User: What surface does this minibinder cover on its target, 5-formyltetrahydrofolate cyclo-ligase from Eubacteriales?

Target: MNKKEKDLFRKKVLQIRRVMTADERRQKNDRIQRNITSLPAYQNAEIIMMYLNYWDEVETTGVAEETLKARKKLIIPFCQGETIIPCQIKNIKDDVQLGTFGIREPGPDYLHPIPPEEIDLILVPGVVFDRQGKRIGFGKGFYDRFLPQLRKDVCIIGLAYDCQLVEKIAAEDHDFKMSLLLTENGVIYVP

Starting binder: GPLEEIIEIMKELVPDMTDDEIENFTIDFMYYFAEGGSGPSTAEEIAEILIDYFNDNIDPDLEVVQPLTLEKALKLVALMNEYVAEHIASQ

This is the structural model for those sequences.
């Protein structure tokens, strides 16, 4: 898929996601949180990475709070230059600050990097996912560069509302695949 | 508010965009910096990305009718930050 085709898919899907009502979004987010925390892969993971949701992304705050309450290590991304640096936080409210455009990031006293190889499970954001586990993000490629650094046995979860799923994205052979997709409608295991 | 000012500037550049399309573009542009956590960069670096986007005709479906100046690009960045602050406060 070329850049123009990716941009068209992004625009179409983001428009659909944005028109969800607050009530629809809340109900879907509640179901998604339950679907995540019920996964054996989540229950068995000790070191879990996830984005902190921005605007109308699938909400992760509740999962992050459950992760800390379960005494698991919570890892969030810190983008520096062109790379993601995975950083542990212990408090979603106190250990984060607002960066550019209100994006949540680790505060300056809480930059506690960890080796990517220690991560057991990661929740990955995106604009479009297909049922083969391919992902289209927002174009900066941070996750595309980060995901290859993880262990081969890591559980990589594409986290999305169902409206963000398409049948197939024309992807290059080296594009990184999700382990599974998770929506308000359940889990889709990638073959 | 800040969104109305963003719409004013954007309509000078791309008069065929609706208000809703301008809001969606604004949010999508901010998402471009949000992927993976923290964003870039100085207001100047962000403004340069906006300038390149509009002045180099990167999206051929947009009918850009005049160049985006550095002054206007910096104002857009400031307004986008104000727009985000309003959104956060309303949560």
């Amino acid at each position: 898929m070329n850049k123009k085709e990716k941009d068209l898919f992004r625009k179409k899907v983001l428009q659909i996601r944005r028109v969800m009502t607050a009530d629809e979004r809340r109900q879907k987010n509640d179901r998604i949180q339950r679907n995540i925390t019920s996964l054996p892969a989540y229950q068995n993971a000790e070191i879990i990475m996830m984005y902190l949701n921005y605007w109308d992304e699938v909400e992760t705050t509740g999962v992050a709070e459950e992760t800390l309450k379960a005494r698991k290590k919570l890892i969030i991304p810190f983008c520096q230059g062109e790379t993601i640096i995975p950083c542990q936080i212990k408090n979603i409210k106190d250990d984060v600050q607002l960066g550019t455009f209100g994006i949540r990031e680790p505060g300056p006293d809480y930059l506690h990097p960890i080796p990517p190889e220690e991560i057991d499970l990661i929740l990955v954001p995106g604009v479009v996912f297909d049922r083969q586990g391919k992902r289209i993000g927002f174009g900066k490629g941070f996750y595309d560069r980060f995901l290859p650094q993880l262990r081969k046995d890591v559980c990589i979860i594409g986290l999305a509302y169902d409206c963000q799923l398409v049948e197939k994205i024309a992807a290059e052979d080296h594009d990184f695949k999700m382990s599974l997709l998770l929506t308000e409608n359940g889990v889709i295991y990638v073959p | 508010g800040p969104l109305e000012e963003i719409i004013e500037i954007m309509k000078e550049l791309v008069p065929d965009m609706t208000d809703d399309e301008i809001e969606n573009f604004t949010i999508d542009f901010m998402y471009y910096f949000a992927e993976g956590g923290s964003g870039p960069s100085t207001a100047e670096e962000i403004a340069e990305i906006l300038i390149d986007y509009f002045n180099d005709n990167i999206d051929p479906d947009l009918e850009v009718v005049q160049p985006l100046t550095l002054e206007k690009a910096l104002k857009l960045v400031a307004l986008m930050n104000e727009y985000v602050a309003e959104h956060i406060a309303s949560q």

Reply: It covers aromatic target loops bearing Y54, W55, F101 and F138, with basic R18, R135 and K140 nearby. The binder's second helix and the following loop make most contacts, while its fourth helix rests against target W55 and F101. All structures and binding changes here are computed, not measured.

User: True or false: A to M at binder position 34 favors binding.

Reply: False; it is predicted to disfavor binding. Alanine nestles against target Y54 and I103. Methionine may be too large, but the variant cannot be placed reliably, so the cause is uncertain. The start remains the current lead.

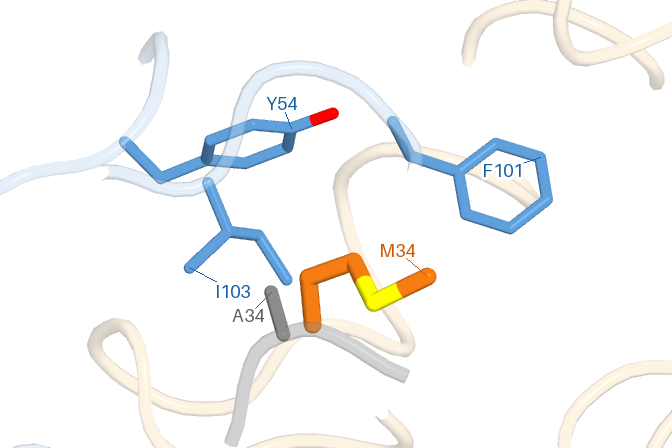
A to M at position 34, with the old side chain gray, the new one orange, and target Y54, F101 and I103 blue. These views use one predicted model apiece and draw its polar contacts as dashes; only those that persist from model to model count as bonds in the text.

User: What does V to A at position 84 do to the strength of the complex?

Reply: It strengthens the modelled complex and becomes the current lead. This fourth-helix position still touches target F101, and binder I88 now reaches target G102. The smaller side chain may let the helix settle closer.

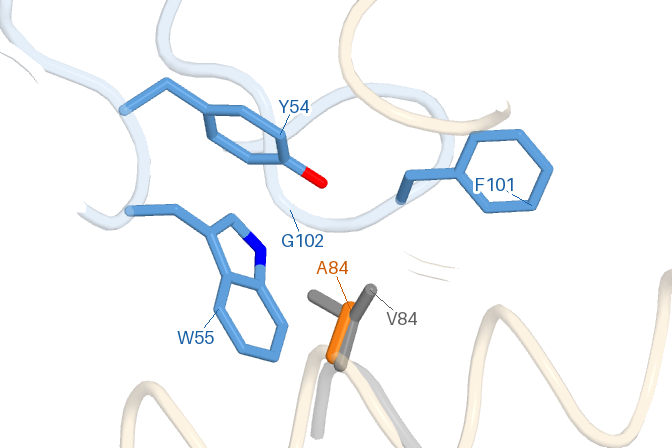
V to A at position 84, near target W55, F101 and G102.

User: Up, down or flat: how does G to E at position 37 affect binding?

Reply: Down, by prediction. This loop residue trades a backbone hydrogen bond with target C79 for a salt bridge with target K140. Binder E35 loses its bridge to target R135, and binder Y31 loses hydrogen bonds, suggesting a costly rearrangement.

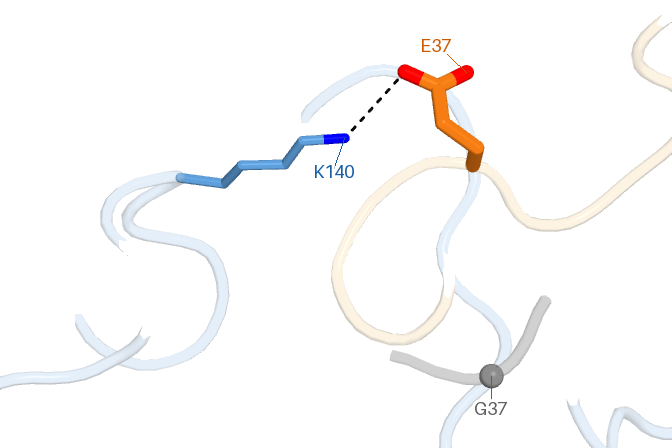
G to E at position 37 beside target K140, with the old binder overlaid on the new pose.

User: True or false: Y to N at position 31 with S to G at position 38 favors binding.

Reply: True, as modelled, and both join the current lead. Binder N31, in the second helix, gives up tyrosine's hydrogen bonds but still touches target Y54 and F138. Loop position 38 swaps contact with target E105 for a backbone hydrogen bond to target C79, and binder P40 meets target F78. Neither mutation can be credited alone.

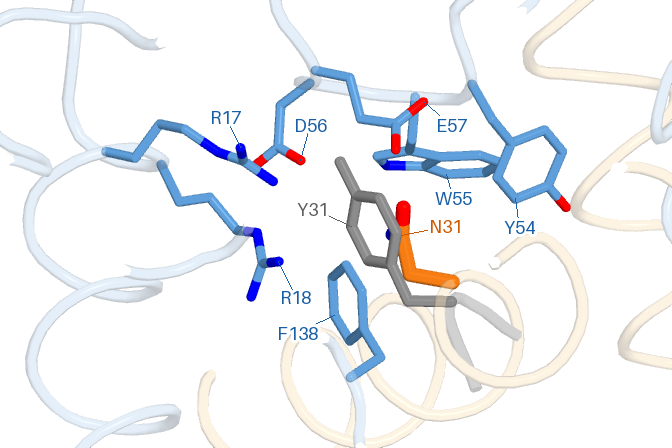
Y to N at position 31, near target R17, Y54, D56 and F138.

User: What does V to I at position 77 do?

Reply: Nothing notable is predicted, so valine stays. Both side chains reach target F101 from the fourth helix, and the extra carbon seems to add little.

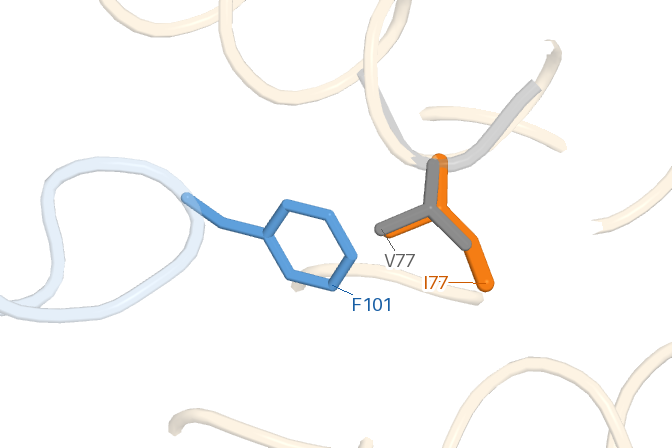
V to I at position 77, beside target F101.

User: Up, down or flat for P to L at position 40 with N to D at position 81?

Reply: Flat in the prediction, so neither is kept. Leucine only grazes target F78 and C79 from the loop. Aspartate, in the fourth helix, preserves asparagine's packing against target F101 and the hydrogen bond to its backbone.

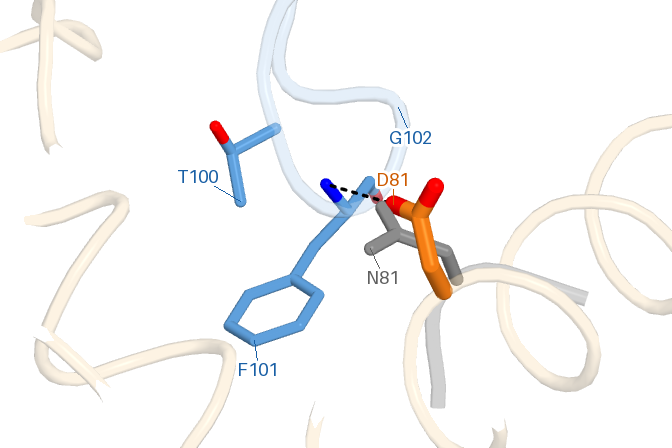
N to D at position 81, near target T100, F101 and G102.

User: True or false: P to I at position 40 favors binding.

Reply: False; predicted binding hardly changes, and proline stays. Isoleucine finds no lasting contact to replace proline's with target F78, and binder F29 leaves target F101, apparently at little cost.

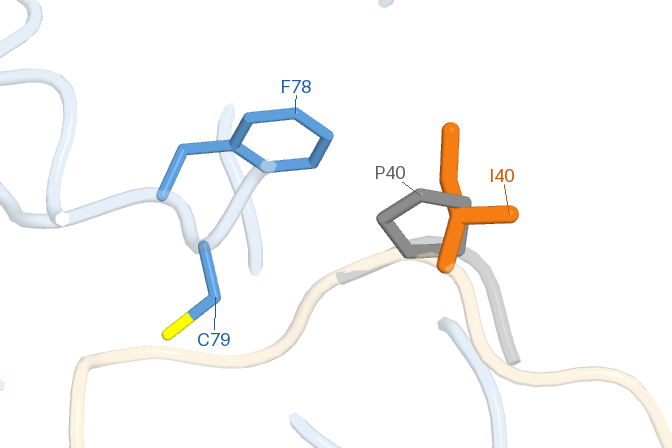
P to I at position 40, near target F78 and C79.

User: What about P to W at position 40 with I to T at position 46?

Reply: This step greatly strengthens the predicted complex and becomes the current lead. Where proline touches only target F78, tryptophan spreads across target F78, E105, P108 and L111. It hydrogen-bonds to the target's P106 backbone, while its own backbone bonds to target E105. In the third helix, binder T46 keeps target F101 but releases T100, and binder F33 gains target T100 and I103. The broad indole ring plausibly helps, though the mutations come together.

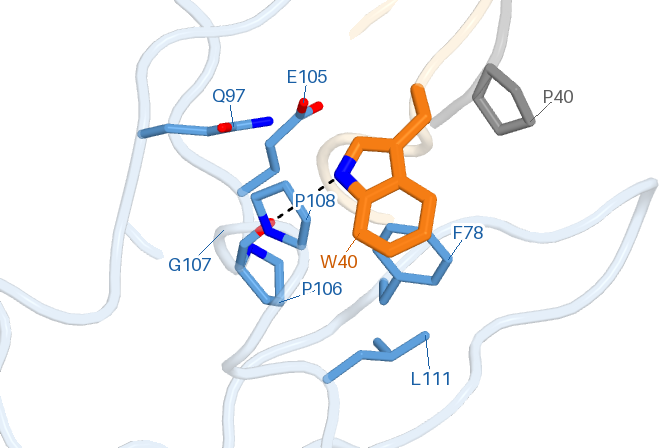
P to W at position 40, among target F78, E105, P106, P108 and L111.

User: Up, down or flat for G to E at position 37 with W to V at position 40?

Reply: Computed binding goes down. Glutamate again pairs with target K140, but valine holds none of tryptophan's contacts, and binder Y32 slips off target F138 and G139. Either mutation could contribute.

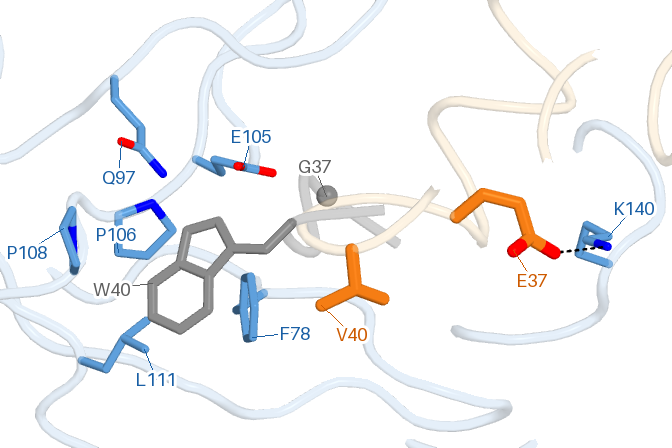
G to E at position 37 and W to V at position 40, near target F78, E105 and K140.

User: True or false: E to F at position 35 with G to Y at position 37 favors binding.

Reply: False; predicted binding is far weaker. In the loop, binder E35 pairs with target R135 and hydrogen-bonds to the backbone of target F138, G139 and K140. Phenylalanine can do neither, and instead lies against target E57, P125 and F138. Tyrosine bonds to target K140, but binder G38 loses its bond to target C79.

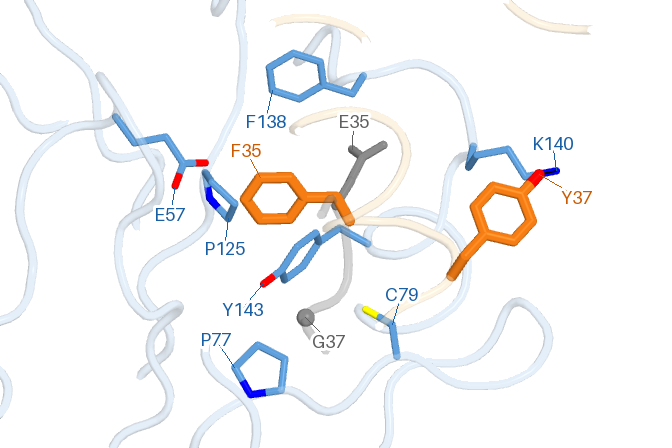
E to F at position 35 and G to Y at position 37, near target E57, P125, F138 and K140.

User: What does G to N at position 37 do?

Reply: It weakens the modelled complex. Like glycine, asparagine merely brushes the target, and binder W40 loses its bond to target P106. Since glutamate alone also hurts, the loop may need glycine's backbone freedom.

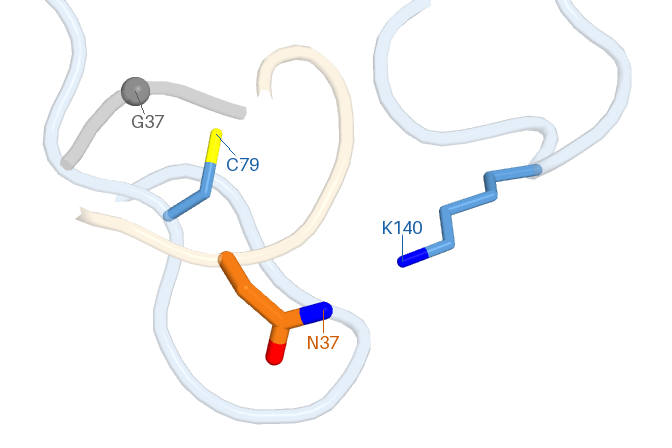
G to N at position 37 near target C79 and K140, with the old binder overlaid on the new pose.

User: Up, down or flat for E to Y at position 35?

Reply: Sharply down, by prediction. Tyrosine bonds to target E57 and touches target P125, F138 and Y143, but glutamate's salt bridge and backbone partners are gone. Binder G38 and W40 lose bonds too. This single mutation suggests that the site prefers a carboxylate to a ring.

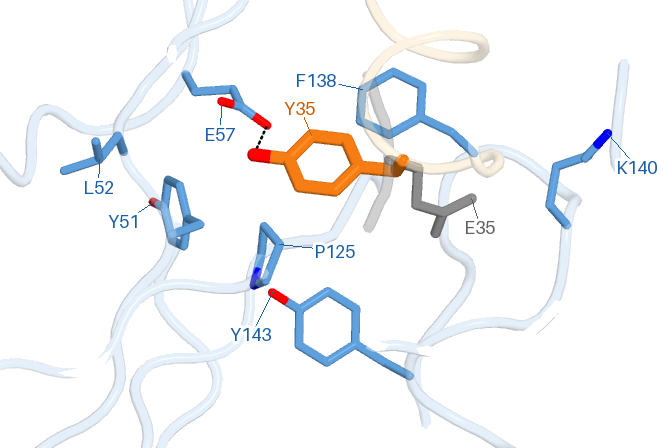
E to Y at position 35, near target E57, P125, F138 and Y143.

User: True or false: N to E at position 31 with W to P at position 40 favors binding.

Reply: False; expected binding is about the same, and the current lead stands. Proline retains only target F78. Glutamate gains a salt bridge to target R17 and a bond to the backbone of target D56, despite that residue's like charge. The binder's own D56 pairs with target K3. These gains may offset losing tryptophan.

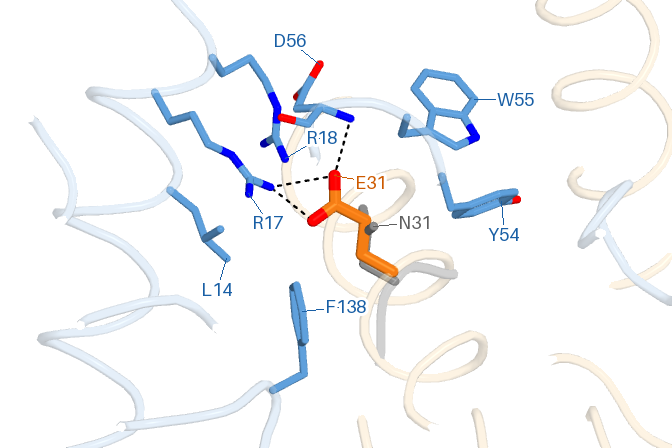
N to E at position 31, near target R17, W55, D56 and F138.

User: What does W to L at position 40 do?

Reply: It weakens predicted binding. Leucine touches target F78, Q97 and E105 but misses P108 and L111, and tryptophan's hydrogen bonds vanish. Hydrophobicity alone seems insufficient here.

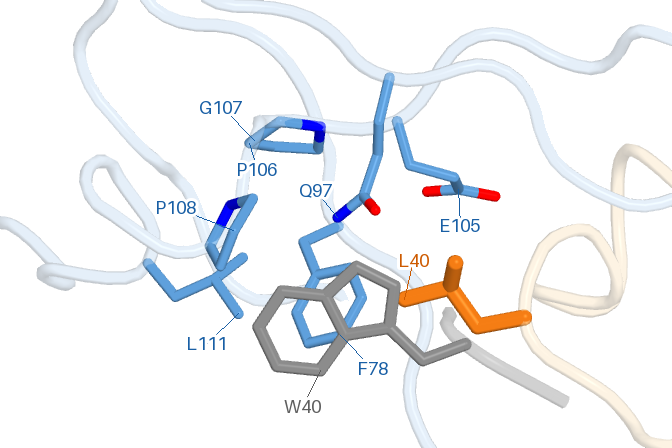
W to L at position 40, near target F78, Q97, E105 and P108.

User: Up, down or flat for N to L at position 81?

Reply: Down, as modelled. Leucine rests against target T100 and F101 but cannot make asparagine's hydrogen bond to the F101 backbone. Binder W40 also loses its bonds. With aspartate tolerated earlier, a polar group probably matters here.

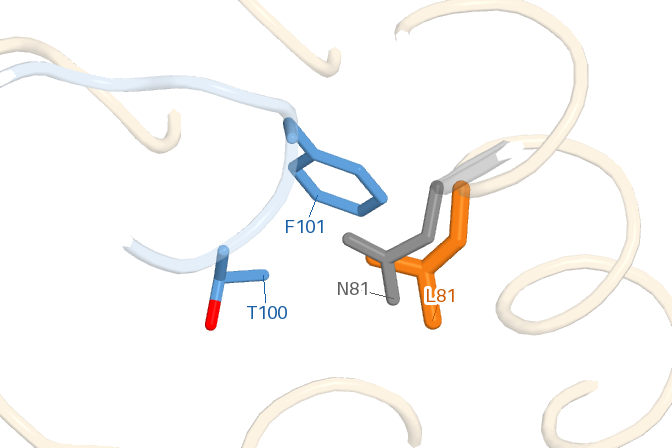
N to L at position 81, beside target T100 and F101.

User: True or false: F to M at position 33 with A to L at position 84 favors binding.

Reply: False; the predicted loss is large. Methionine, in the second helix, keeps target F101 but loses T100 and I103. Leucine adds target W55, yet binder I88 leaves target G102, consistent with bulk holding the fourth helix away. The blame cannot be divided.

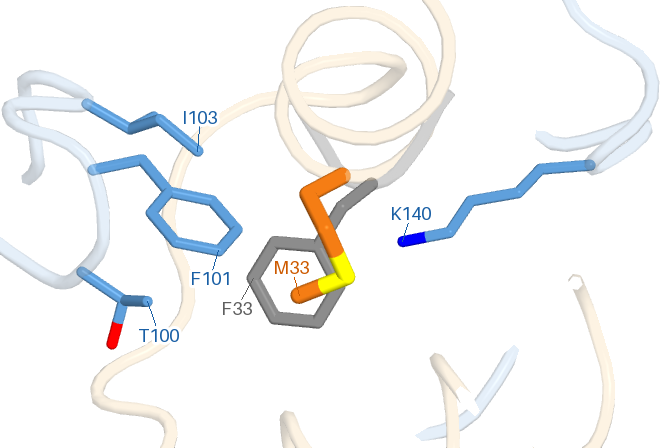
F to M at position 33, near target T100, F101 and I103.

User: What does Y to R at position 32 with G to L at position 36 do?

Reply: It greatly weakens the computed complex. Tyrosine lies along target F138, G139 and K140, whereas arginine holds F138 but brings positive charge near K140. In the loop, leucine touches target C79 and F142 but forfeits glycine's backbone bond to C79. Repulsion and loop distortion may both contribute.

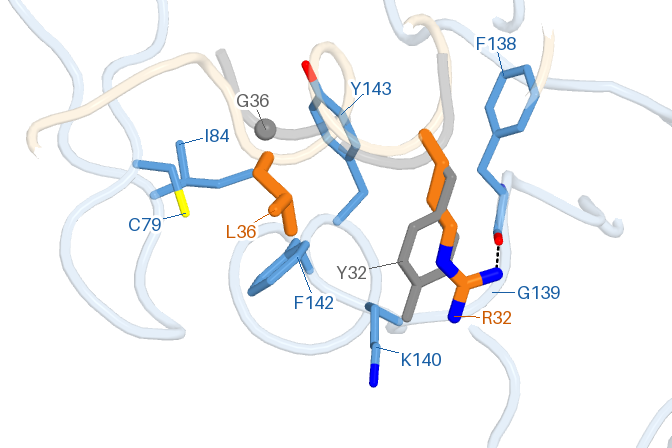
Y to R at position 32 and G to L at position 36, near target C79, F138, K140 and F142.

User: Which design is best overall?

Reply: The current lead from the eighth step, predicted to bind far better than the start. It carries N31, G38, W40, T46 and A84.

Final binder: GPLEEIIEIMKELVPDMTDDEIENFTIDFMNYFAEGGGGWSTAEETAEILIDYFNDNIDPDLEVVQPLTLEKALKLVALMNEYAAEHIASQ

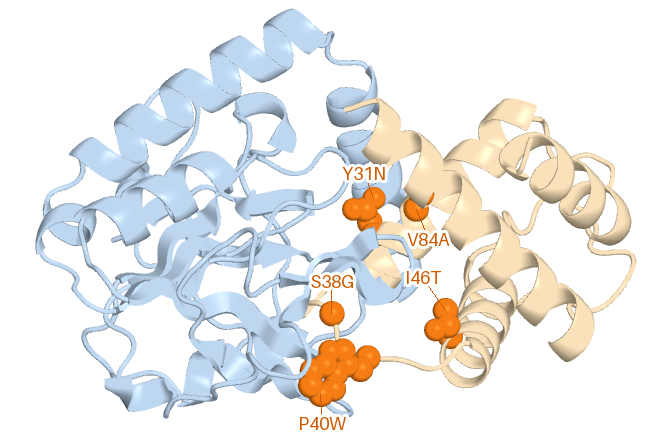
The final complex, with the target pale blue, the binder pale orange, and side chains changed from the start as orange spheres.

User: What does this target want from a binder?

Reply: The predictions favor glutamate at binder position 35, engaging target R135 and the backbone from F138 to K140, and tryptophan at 40, covering the patch around target F78 and P108. Between them, they favor glycine at 37 and probably at 36 and 38, whose backbones bond to target C79. Around target F101, they favor a hydrogen-bonding side chain at binder position 81 and a small one at 84. Aromatics at 32 and 33 look useful, though only paired mutations support that, while 31 appears more tolerant.

They disfavor aromatic rings at 35, an aliphatic replacement for W40, leucine at 81 and, less certainly, positive charge beside target K140.